# Supplementary Note: Side-chain swaps at the interface between a nanobody and an *Emticicia* LytTR-type domain protein

## The site and the starting design

An isoleucine on an edge of β-structure was the most distinctive residue of this site: five residues of the binder's third loop gathered around it, some through side chains and some through backbone. It belongs to the HTH LytTR-type domain-containing protein from *Emticicia*, the target here. LytTR domains are best known as DNA-binding modules of bacterial regulators. The binder was a nanobody.

Target sequence: MKTIENANQVSIGGRQKVCPNEVIMLQADVNYSIIHLSDGTKLIVATTLKKLEERFRQFAFIRMNKSYLVNQQFVVEEHENAMKLSNSIIINFSRRRGRNWKERQTL

Starting binder sequence: QVQLVESGGGLVQAGGSLRLSCAASGRTISSYSIGWFRQAQGKEREFVATISWTGRYTYYTNSVKGRFTISRDDATNTVYLQMNSLKPEDTAIYYCAAAKVLVLIEDDAGRFYDYWGQGTQVTVSS

This is the structural model for those sequences.
Amino acid sequence: MKTIENANQVSIGGRQKVCPNEVIMLQADVNYSIIHLSDGTKLIVATTLKKLEERFRQFAFIRMNKSYLVNQQFVVEEHENAMKLSNSIIINFSRRRGRNWKERQTL
Amino acid sequence: QVQLVESGGGLVQAGGSLRLSCAASGRTISSYSIGWFRQAQGKEREFVATISWTGRYTYYTNSVKGRFTISRDDATNTVYLQMNSLKPEDTAIYYCAAAKVLVLIEDDAGRFYDYWGQGTQVTVSS
Repeated sequence: MKTIENANQVSIGGRQKVCPNEVIMLQADVNYSIIHLSDGTKLIVATTLKKLEERFRQFAFIRMNKSYLVNQQFVVEEHENAMKLSNSIIINFSRRRGRNWKERQTL
Repeated sequence: QVQLVESGGGLVQAGGSLRLSCAASGRTISSYSIGWFRQAQGKEREFVATISWTGRYTYYTNSVKGRFTISRDDATNTVYLQMNSLKPEDTAIYYCAAAKVLVLIEDDAGRFYDYWGQGTQVTVSS
């Protein structure tokens, strides 16, 4: 019997919850969001990326641009205006978000 | 690339059970999420249940939750829908479908599925 301990799970829509440490990134695609899990699973939900960003705000996720919310735990390389993830995907900051990120790092 | 064939449909009394099978050929289903859909005469096709490619995630529409169970057996390249406590409202043609993503959207969910079976009829008499 599985325990009911799920304090770190986040609701993503479709009455499903995920553990943030399993999420590599979240991606907006037209009218839905795609959630990329570390086991290769991709989940499609109707919840907007803006709403998902709010639900994940207590975890170390970085909003890179309008389309991508990235889990810092899966960043393997930080470039001037981009991050490379453990699945080899490279996500660019938007111009404004890249500037804000650099200011936060006291560059 | 994937061909899907449903079987196990038929006529059953209300309160009875049926087990539908979705047998795949051409490719293994180990890289696909599988969904079940149904279409009653004169109605739009609706989502019933889905299971992720690992089997770790399942999702059911509310009207079947607690009565239907989706499962997969990658060794036999088959997905099952166990349907218990059947009601006349469950009467429909049932379709299985395959996608590269787990679709957790019920409205118009079928647009994310690349491969479809031809369907099997389930009739639940009162």

Every structure and every binding effect below was computed, not measured. Numbering runs sequentially along each chain and is not a standard antibody scheme.

The isoleucine is target I44, flanked by target K42, L43 and V45. In the starting design, binder CDR3 residues V101, L102, L104, I105 and F112 met this strand. Binder L102 and L104 also paired with it backbone to backbone. CDR2 worked alongside: binder W53 hydrogen-bonded to target T41, R56 formed a salt bridge with target E22, and Y57 lay against target L37. Each variant below is compared with the incumbent, the best design up to that point.

## W53→H

Binder W53, in CDR2, hydrogen-bonded to target T41. The W53→H variant was predicted to bind the target far more tightly than the starting design, and it became the incumbent. The modelled H53 rested against T41 without the hydrogen bond, so the contacts alone do not explain the gain. A smaller, more polar ring may simply have suited this polar neighbor better.

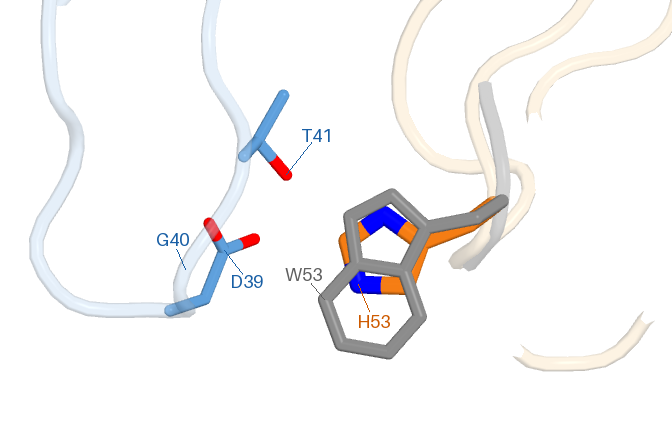
W53→H on the binder, with the old side chain in gray, the new one in orange and target residues D39, G40 and T41 in blue. Throughout, dashed lines are the polar contacts of just the one model drawn; the text goes by what most predictions agree on, which may be fewer bonds.

## L104→M

Binder L104, in CDR3, packed against target Q16 and V45, and its backbone paired with I44. L104→M: a worse binder, by prediction, so the incumbent stayed. M104 kept those contacts and added L43, while H53 gained a hydrogen bond to T41. The contact picture does not account for the loss; the greater flexibility of methionine is one possible cause.

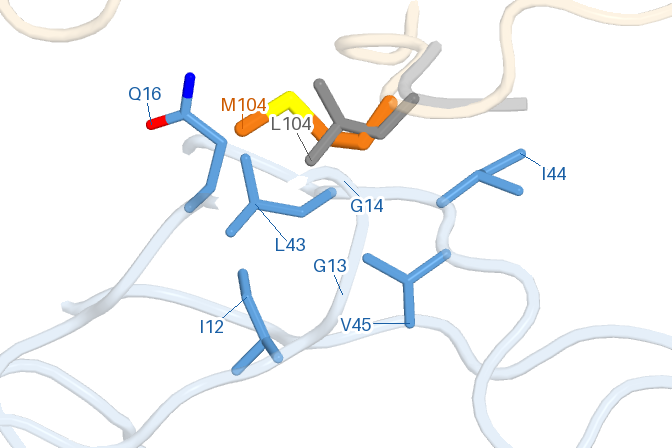
L104→M on the binder, beside target residues I12, G13, G14, Q16, L43, I44 and V45.

## L102→R + R111→Y

Binder L102 covered target L43 and paired through its backbone with K42 and I44, while binder R111 only grazed target Y32. With L102→R + R111→Y, the binder was predicted to hold the target far less tightly, and the incumbent was retained. Neither new side chain could be placed with confidence. Arginine's positive charge near target K42 may have been unwelcome, though the paired swaps cannot be separated.

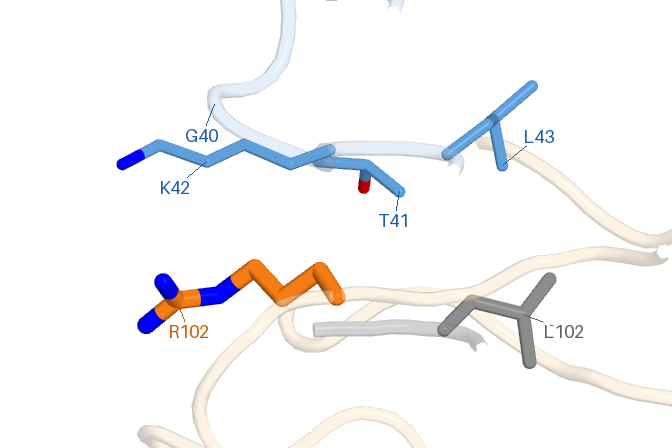
L102→R on the binder, beside target residues G40, T41, K42 and L43.

## T54→F + V101→I + L102→Y

Binder T54 made slight contact with target D39 and T41, V101 packed on K42 and I44, and L102 covered L43 beside its backbone pairing. With all three swaps, the overall complex was predicted to be much more loosely bound; the incumbent stood. I101 reached I34 and L43 as well, and Y102 preserved the contacts of L102. Elsewhere, H53 lost its packing on T41 and I105 lost A46. Those losses may have contributed, but no single swap can be blamed.

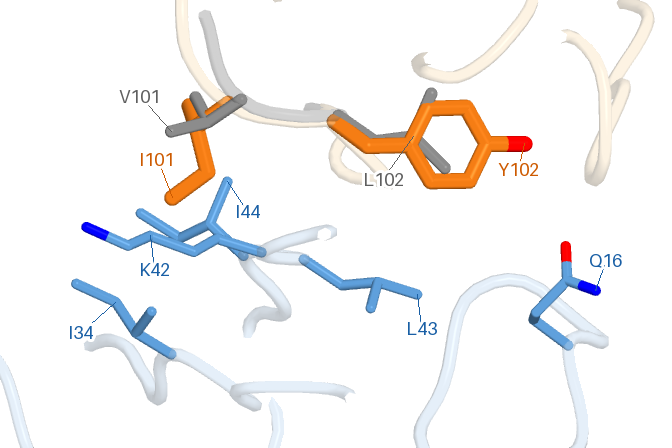
V101→I and L102→Y on the binder, beside target residues Q16, I34, K42, L43 and I44.

## R56→F

Binder R56, in CDR2, formed a salt bridge with target E22. Introducing R56→F was predicted to give looser binding, leaving the incumbent in place. F56 had only a glancing contact with D39, although H53 gained a hydrogen bond to T41. The likely reason is that an uncharged ring could not replace the lost charge pair.

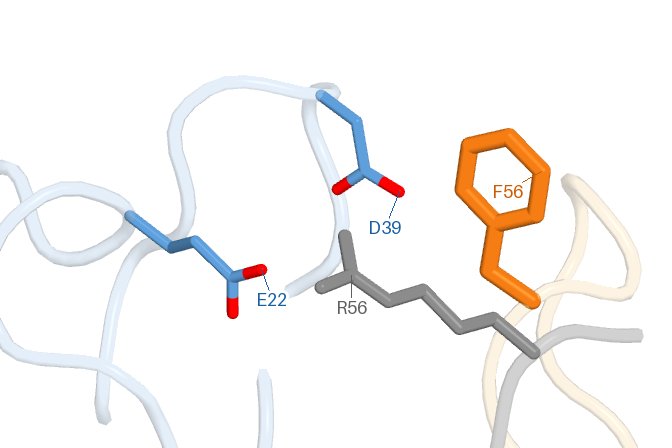
R56→F on the binder, beside target residues E22 and D39.

## T58→F + V101→W

The backbone of binder T58 hydrogen-bonded to target Q16, and V101 packed on K42 and I44. Predicted effect on affinity, T58→F + V101→W: about none, and the incumbent was kept. F58 lay against target K2 in place of the Q16 hydrogen bond, while W101 added I34 to its earlier contacts. The new packing may have offset the lost bond, but the two effects were not isolated.

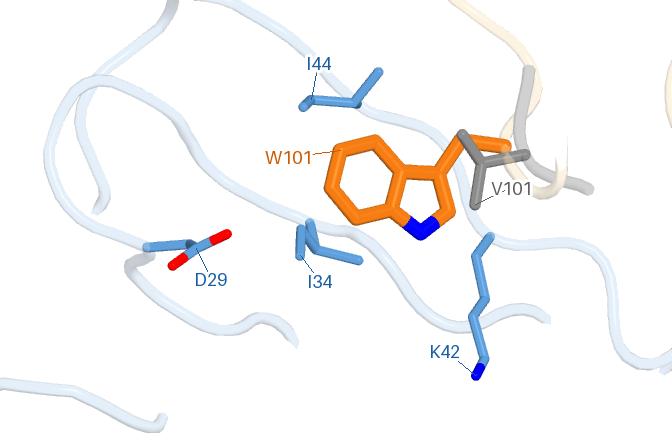
V101→W on the binder, beside target residues D29, I34, K42 and I44.

## L102→I

Binder L102 was still the incumbent's residue over target L43, with backbone pairing to K42 and I44. The L102→I variant was predicted to bind about as well as the incumbent, which was not replaced. I102 maintained both interactions and also touched T41; binder Y57 gained contact with L43. Similar size and greasiness probably made the exchange nearly neutral.

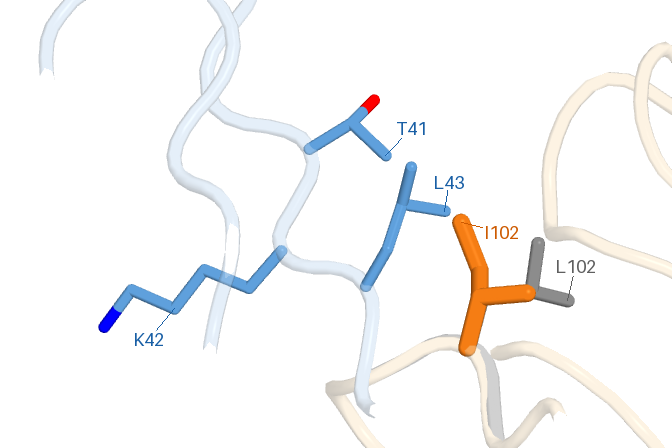
L102→I on the binder, beside target residues T41, K42 and L43.

## R56→Y + L102→G

This variant altered both the salt bridge from binder R56 to target E22 and the L102 contact with L43. R56→Y + L102→G: a far worse binder, by prediction, and the incumbent remained. Neither Y56 nor G102 settled into a confident position. Tyrosine lacks arginine's charge and glycine lacks a side chain to cover L43, so both swaps may have cost binding; their shares are unknown.

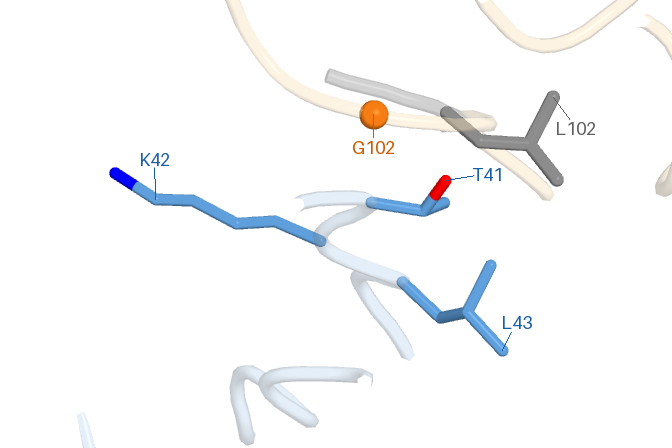
L102→G on the binder, beside target residues T41, K42 and L43.

## H53→M + L104→I

Binder H53 rested on target T41, and L104 packed against Q16 and V45 while pairing with I44 through its backbone. With H53→M + L104→I, the binder was predicted to hold the target far less tightly, so the incumbent was unchanged. M53 made only marginal contact with G40 and T41. I104 kept its earlier contacts and added I12. The weaker contact at 53 may have mattered, but the pair leaves this unproven.

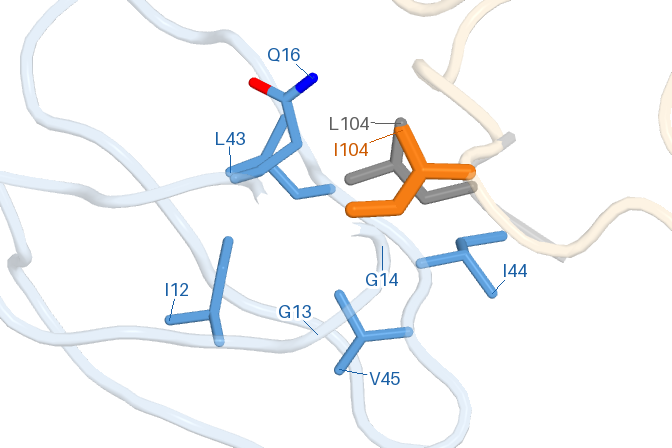
L104→I on the binder, beside target residues I12, G13, G14, Q16, L43, I44 and V45.

## F112→G

Binder F112, in CDR3, packed its ring against target Y32 and I44. With F112→G, the overall complex was predicted to be far more loosely bound, and the incumbent held its place. G112 had no lasting contact with the target. L104 lost V45, and I105 lost V45 and A46, despite new contacts from R56, Y59 and Y60 to D39, L43 and Q16 respectively. Removing the aromatic side chain probably left the hydrophobic patch poorly covered.

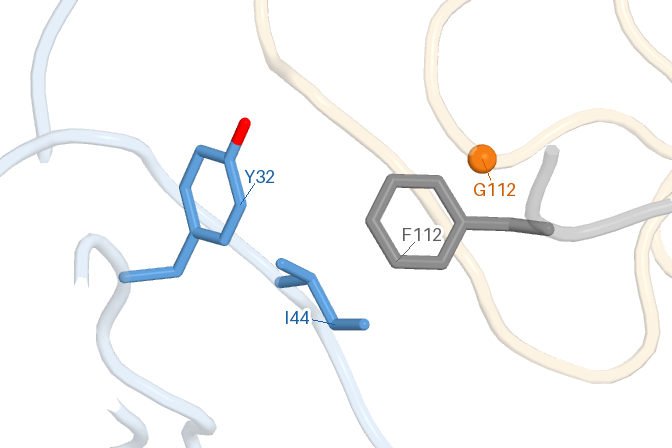
F112→G on the binder, beside target residues Y32 and I44.

## V103→I + L104→H

Binder V103 skimmed target I44, while L104 packed on Q16 and V45 and paired with I44. Introducing V103→I + L104→H was predicted to give far looser binding; the incumbent carried on. I103 changed little. H104 retained the backbone pairing and Q16 but exchanged V45 for G14. Polar histidine probably served V45 less well than leucine, with the caveat that two swaps were made.

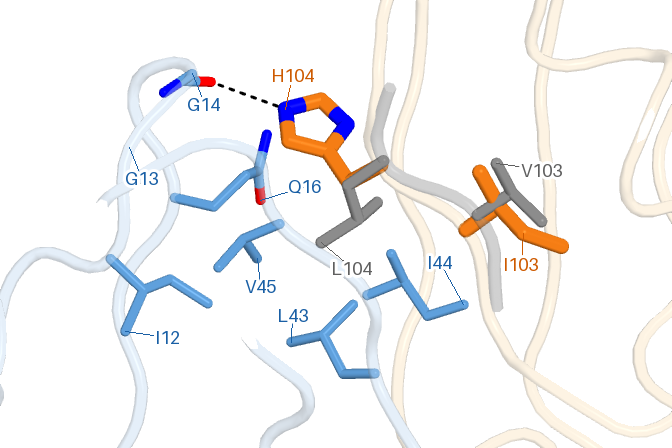
V103→I and L104→H on the binder, beside target residues I12, G13, G14, Q16, L43, I44 and V45.

## L102→F

Binder L102 again supplied the cover over target L43 and the backbone pairing with K42 and I44. Predicted effect on affinity, L102→F: about none, with no change of incumbent. F102 reproduced the same contacts, suggesting that this spot could accept a flat hydrophobic ring.

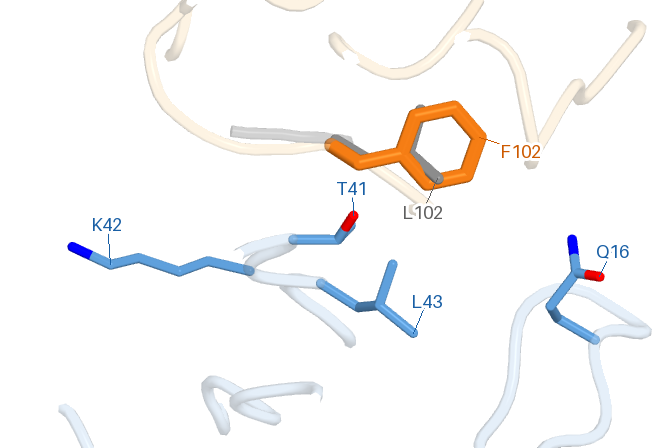
L102→F on the binder, beside target residues Q16, T41, K42 and L43.

## L104→I + I105→V

Binder L104 packed on target Q16 and V45, and neighboring I105 touched Y32, I44, V45 and A46. The L104→I + I105→V variant was predicted to bind less tightly than the incumbent, which therefore survived. Both replacements kept all of those contacts, including the backbone pairing with I44. The listed contacts thus give no explanation; slightly poorer filling by the altered side chains is possible.

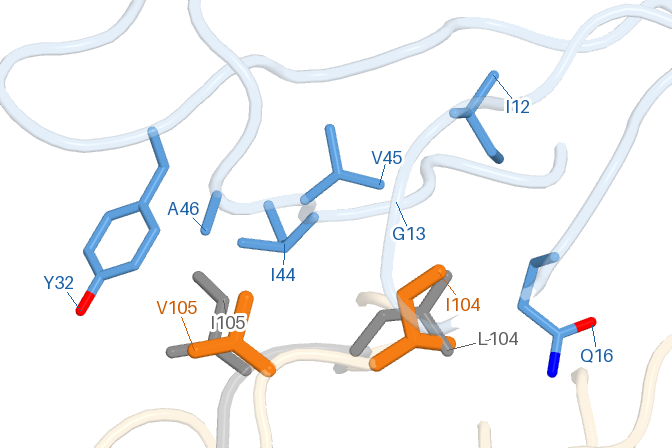
L104→I and I105→V on the binder, beside target residues I12, G13, Q16, Y32, I44, V45 and A46.

## F112→H

Binder F112 packed on target Y32 and I44. F112→H: a worse binder, by prediction, and the incumbent was not displaced. H112 still met Y32 but lost I44. Histidine is aromatic but more polar than phenylalanine, which probably suited greasy I44 less well.

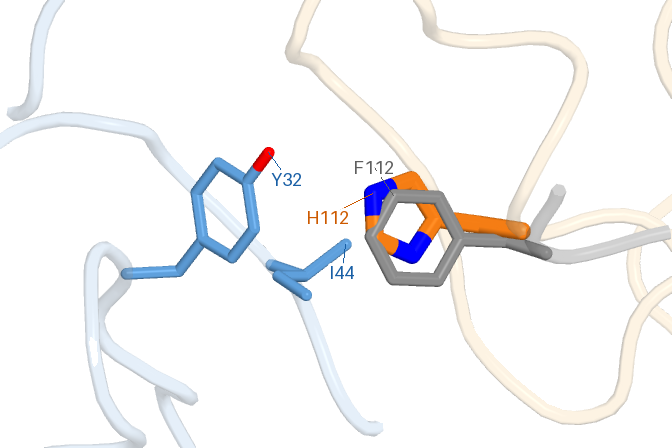
F112→H on the binder, beside target residues Y32 and I44.

## Y57→F + R111→K

Binder Y57, in CDR2, lay against target L37, while R111 only brushed Y32. With Y57→F + R111→K, the binder was predicted to hold the target more tightly, and this variant became the new incumbent. F57 added T41 and L43 to its L37 contact, and K111 packed on and hydrogen-bonded to Y32. Both changes could have helped, but neither was tested alone.

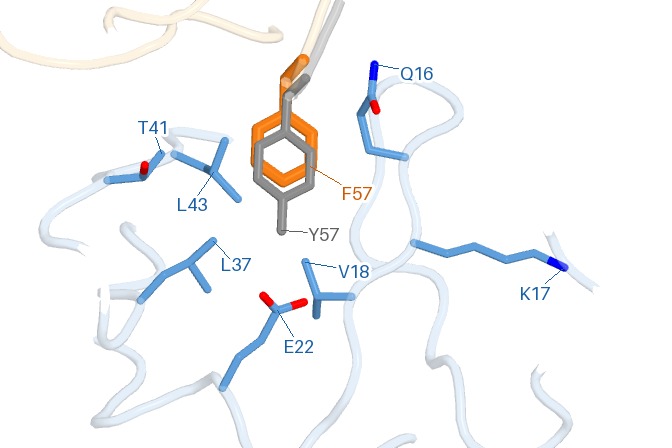
Y57→F on the binder, beside target residues Q16, K17, V18, E22, L37, T41 and L43.

## V101→E

Binder V101 packed on target K42 and I44. With V101→E, the overall complex was predicted to be about as tightly bound, so the incumbent stayed. E101 touched the same two residues. Its negative charge near K42 may have compensated for the loss of a hydrophobic side chain beside I44.

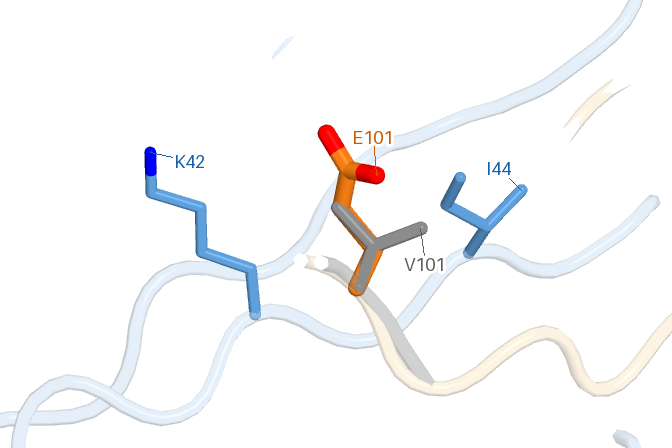
V101→E on the binder, beside target residues K42 and I44.

## L102→W

Binder L102 remained in place over target L43, backbone-paired with K42 and I44. Introducing L102→W was predicted to give far looser binding, and the incumbent was kept. W102 retained these contacts and added Q16, while L104 gained G13 and G14. However, F57 lost T41, and Y59 and Y60 lost their contacts with R15. Tryptophan's bulk probably disturbed the surrounding fit.

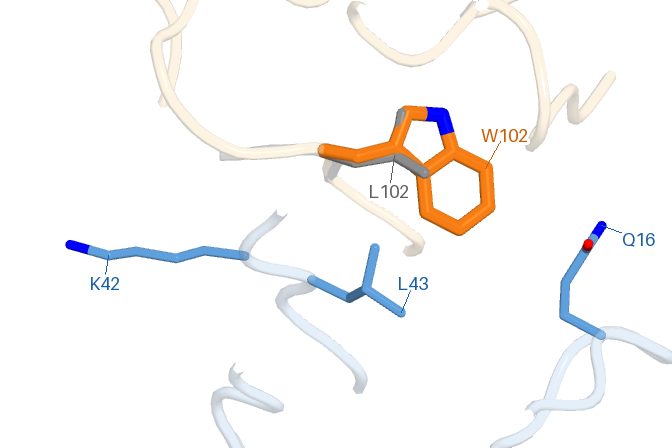
L102→W on the binder, beside target residues Q16, K42 and L43.

## T58→I + Y59→K + L102→V

The backbone of binder T58 hydrogen-bonded to target Q16, Y59 packed on G14 and R15, and L102 covered L43 beside its backbone pairing. Predicted effect on affinity, T58→I + Y59→K + L102→V: beneficial, and the variant became the incumbent. I58 and V102 preserved their predecessors' contacts, whereas K59 merely grazed Q16. F57 lost T41, Y60 lost its hydrogen bond to R15, and K65 no longer sat close to that like-charged residue. Relief of this repulsion may have helped, but the gain cannot be assigned to one swap.

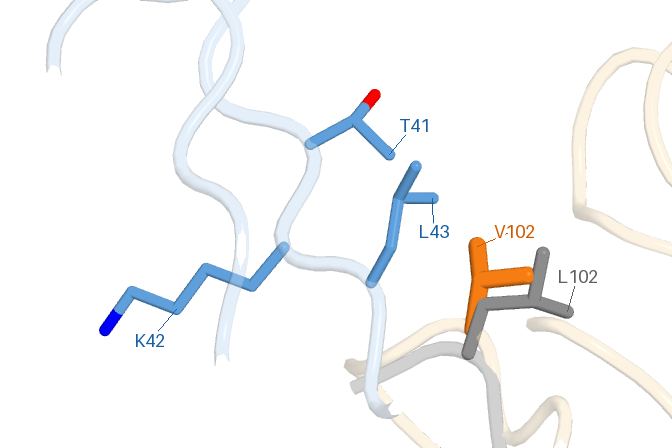
L102→V on the binder, beside target residues T41, K42 and L43.

## The final design

That last variant was the overall best, predicted to bind far more tightly than the starting design. It carried W53→H, Y57→F, R111→K, T58→I, Y59→K and L102→V.

Final binder sequence: QVQLVESGGGLVQAGGSLRLSCAASGRTISSYSIGWFRQAQGKEREFVATISHTGRFIKYTNSVKGRFTISRDDATNTVYLQMNSLKPEDTAIYYCAAAKVVVLIEDDAGKFYDYWGQGTQVTVSS

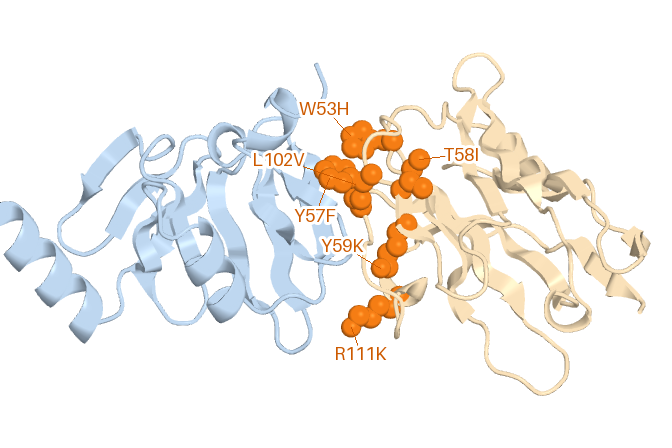
The whole final complex, with the target in pale blue, the binder in pale orange and the side chains that differ from the start as orange spheres.

## What this target wants from a binder

The predictions favored a hydrophobic CDR3 laid along the target's K42–V45 strand. At binder 102, a modest hydrophobic side chain was the safest choice: isoleucine and phenylalanine were neutral alone, valine appeared in a successful combination, and tryptophan was strongly unfavorable alone. Arginine, tyrosine and glycine appeared only in failed combinations, so their individual costs remain uncertain.

Binder 104 favored leucine, since methionine alone was worse; isoleucine and histidine failed only alongside other swaps. Binder 112 favored phenylalanine against target Y32 and I44, with histidine worse and glycine far worse. Position 101 was more tolerant, accepting glutamate alone and tryptophan in a neutral pair.

In CDR2, the predictions favored histidine at 53 beside target T41 and arginine at 56 opposite target E22. Phenylalanine at 57 was promising over L37 and L43, but it arrived together with lysine at 111. Near target R15, avoiding extra positive charge is sensible, although lysine at 59 was tolerated within the final combination. Above all, keeping contacts did not guarantee keeping predicted affinity: several variants preserved nearly every contact and still fared worse.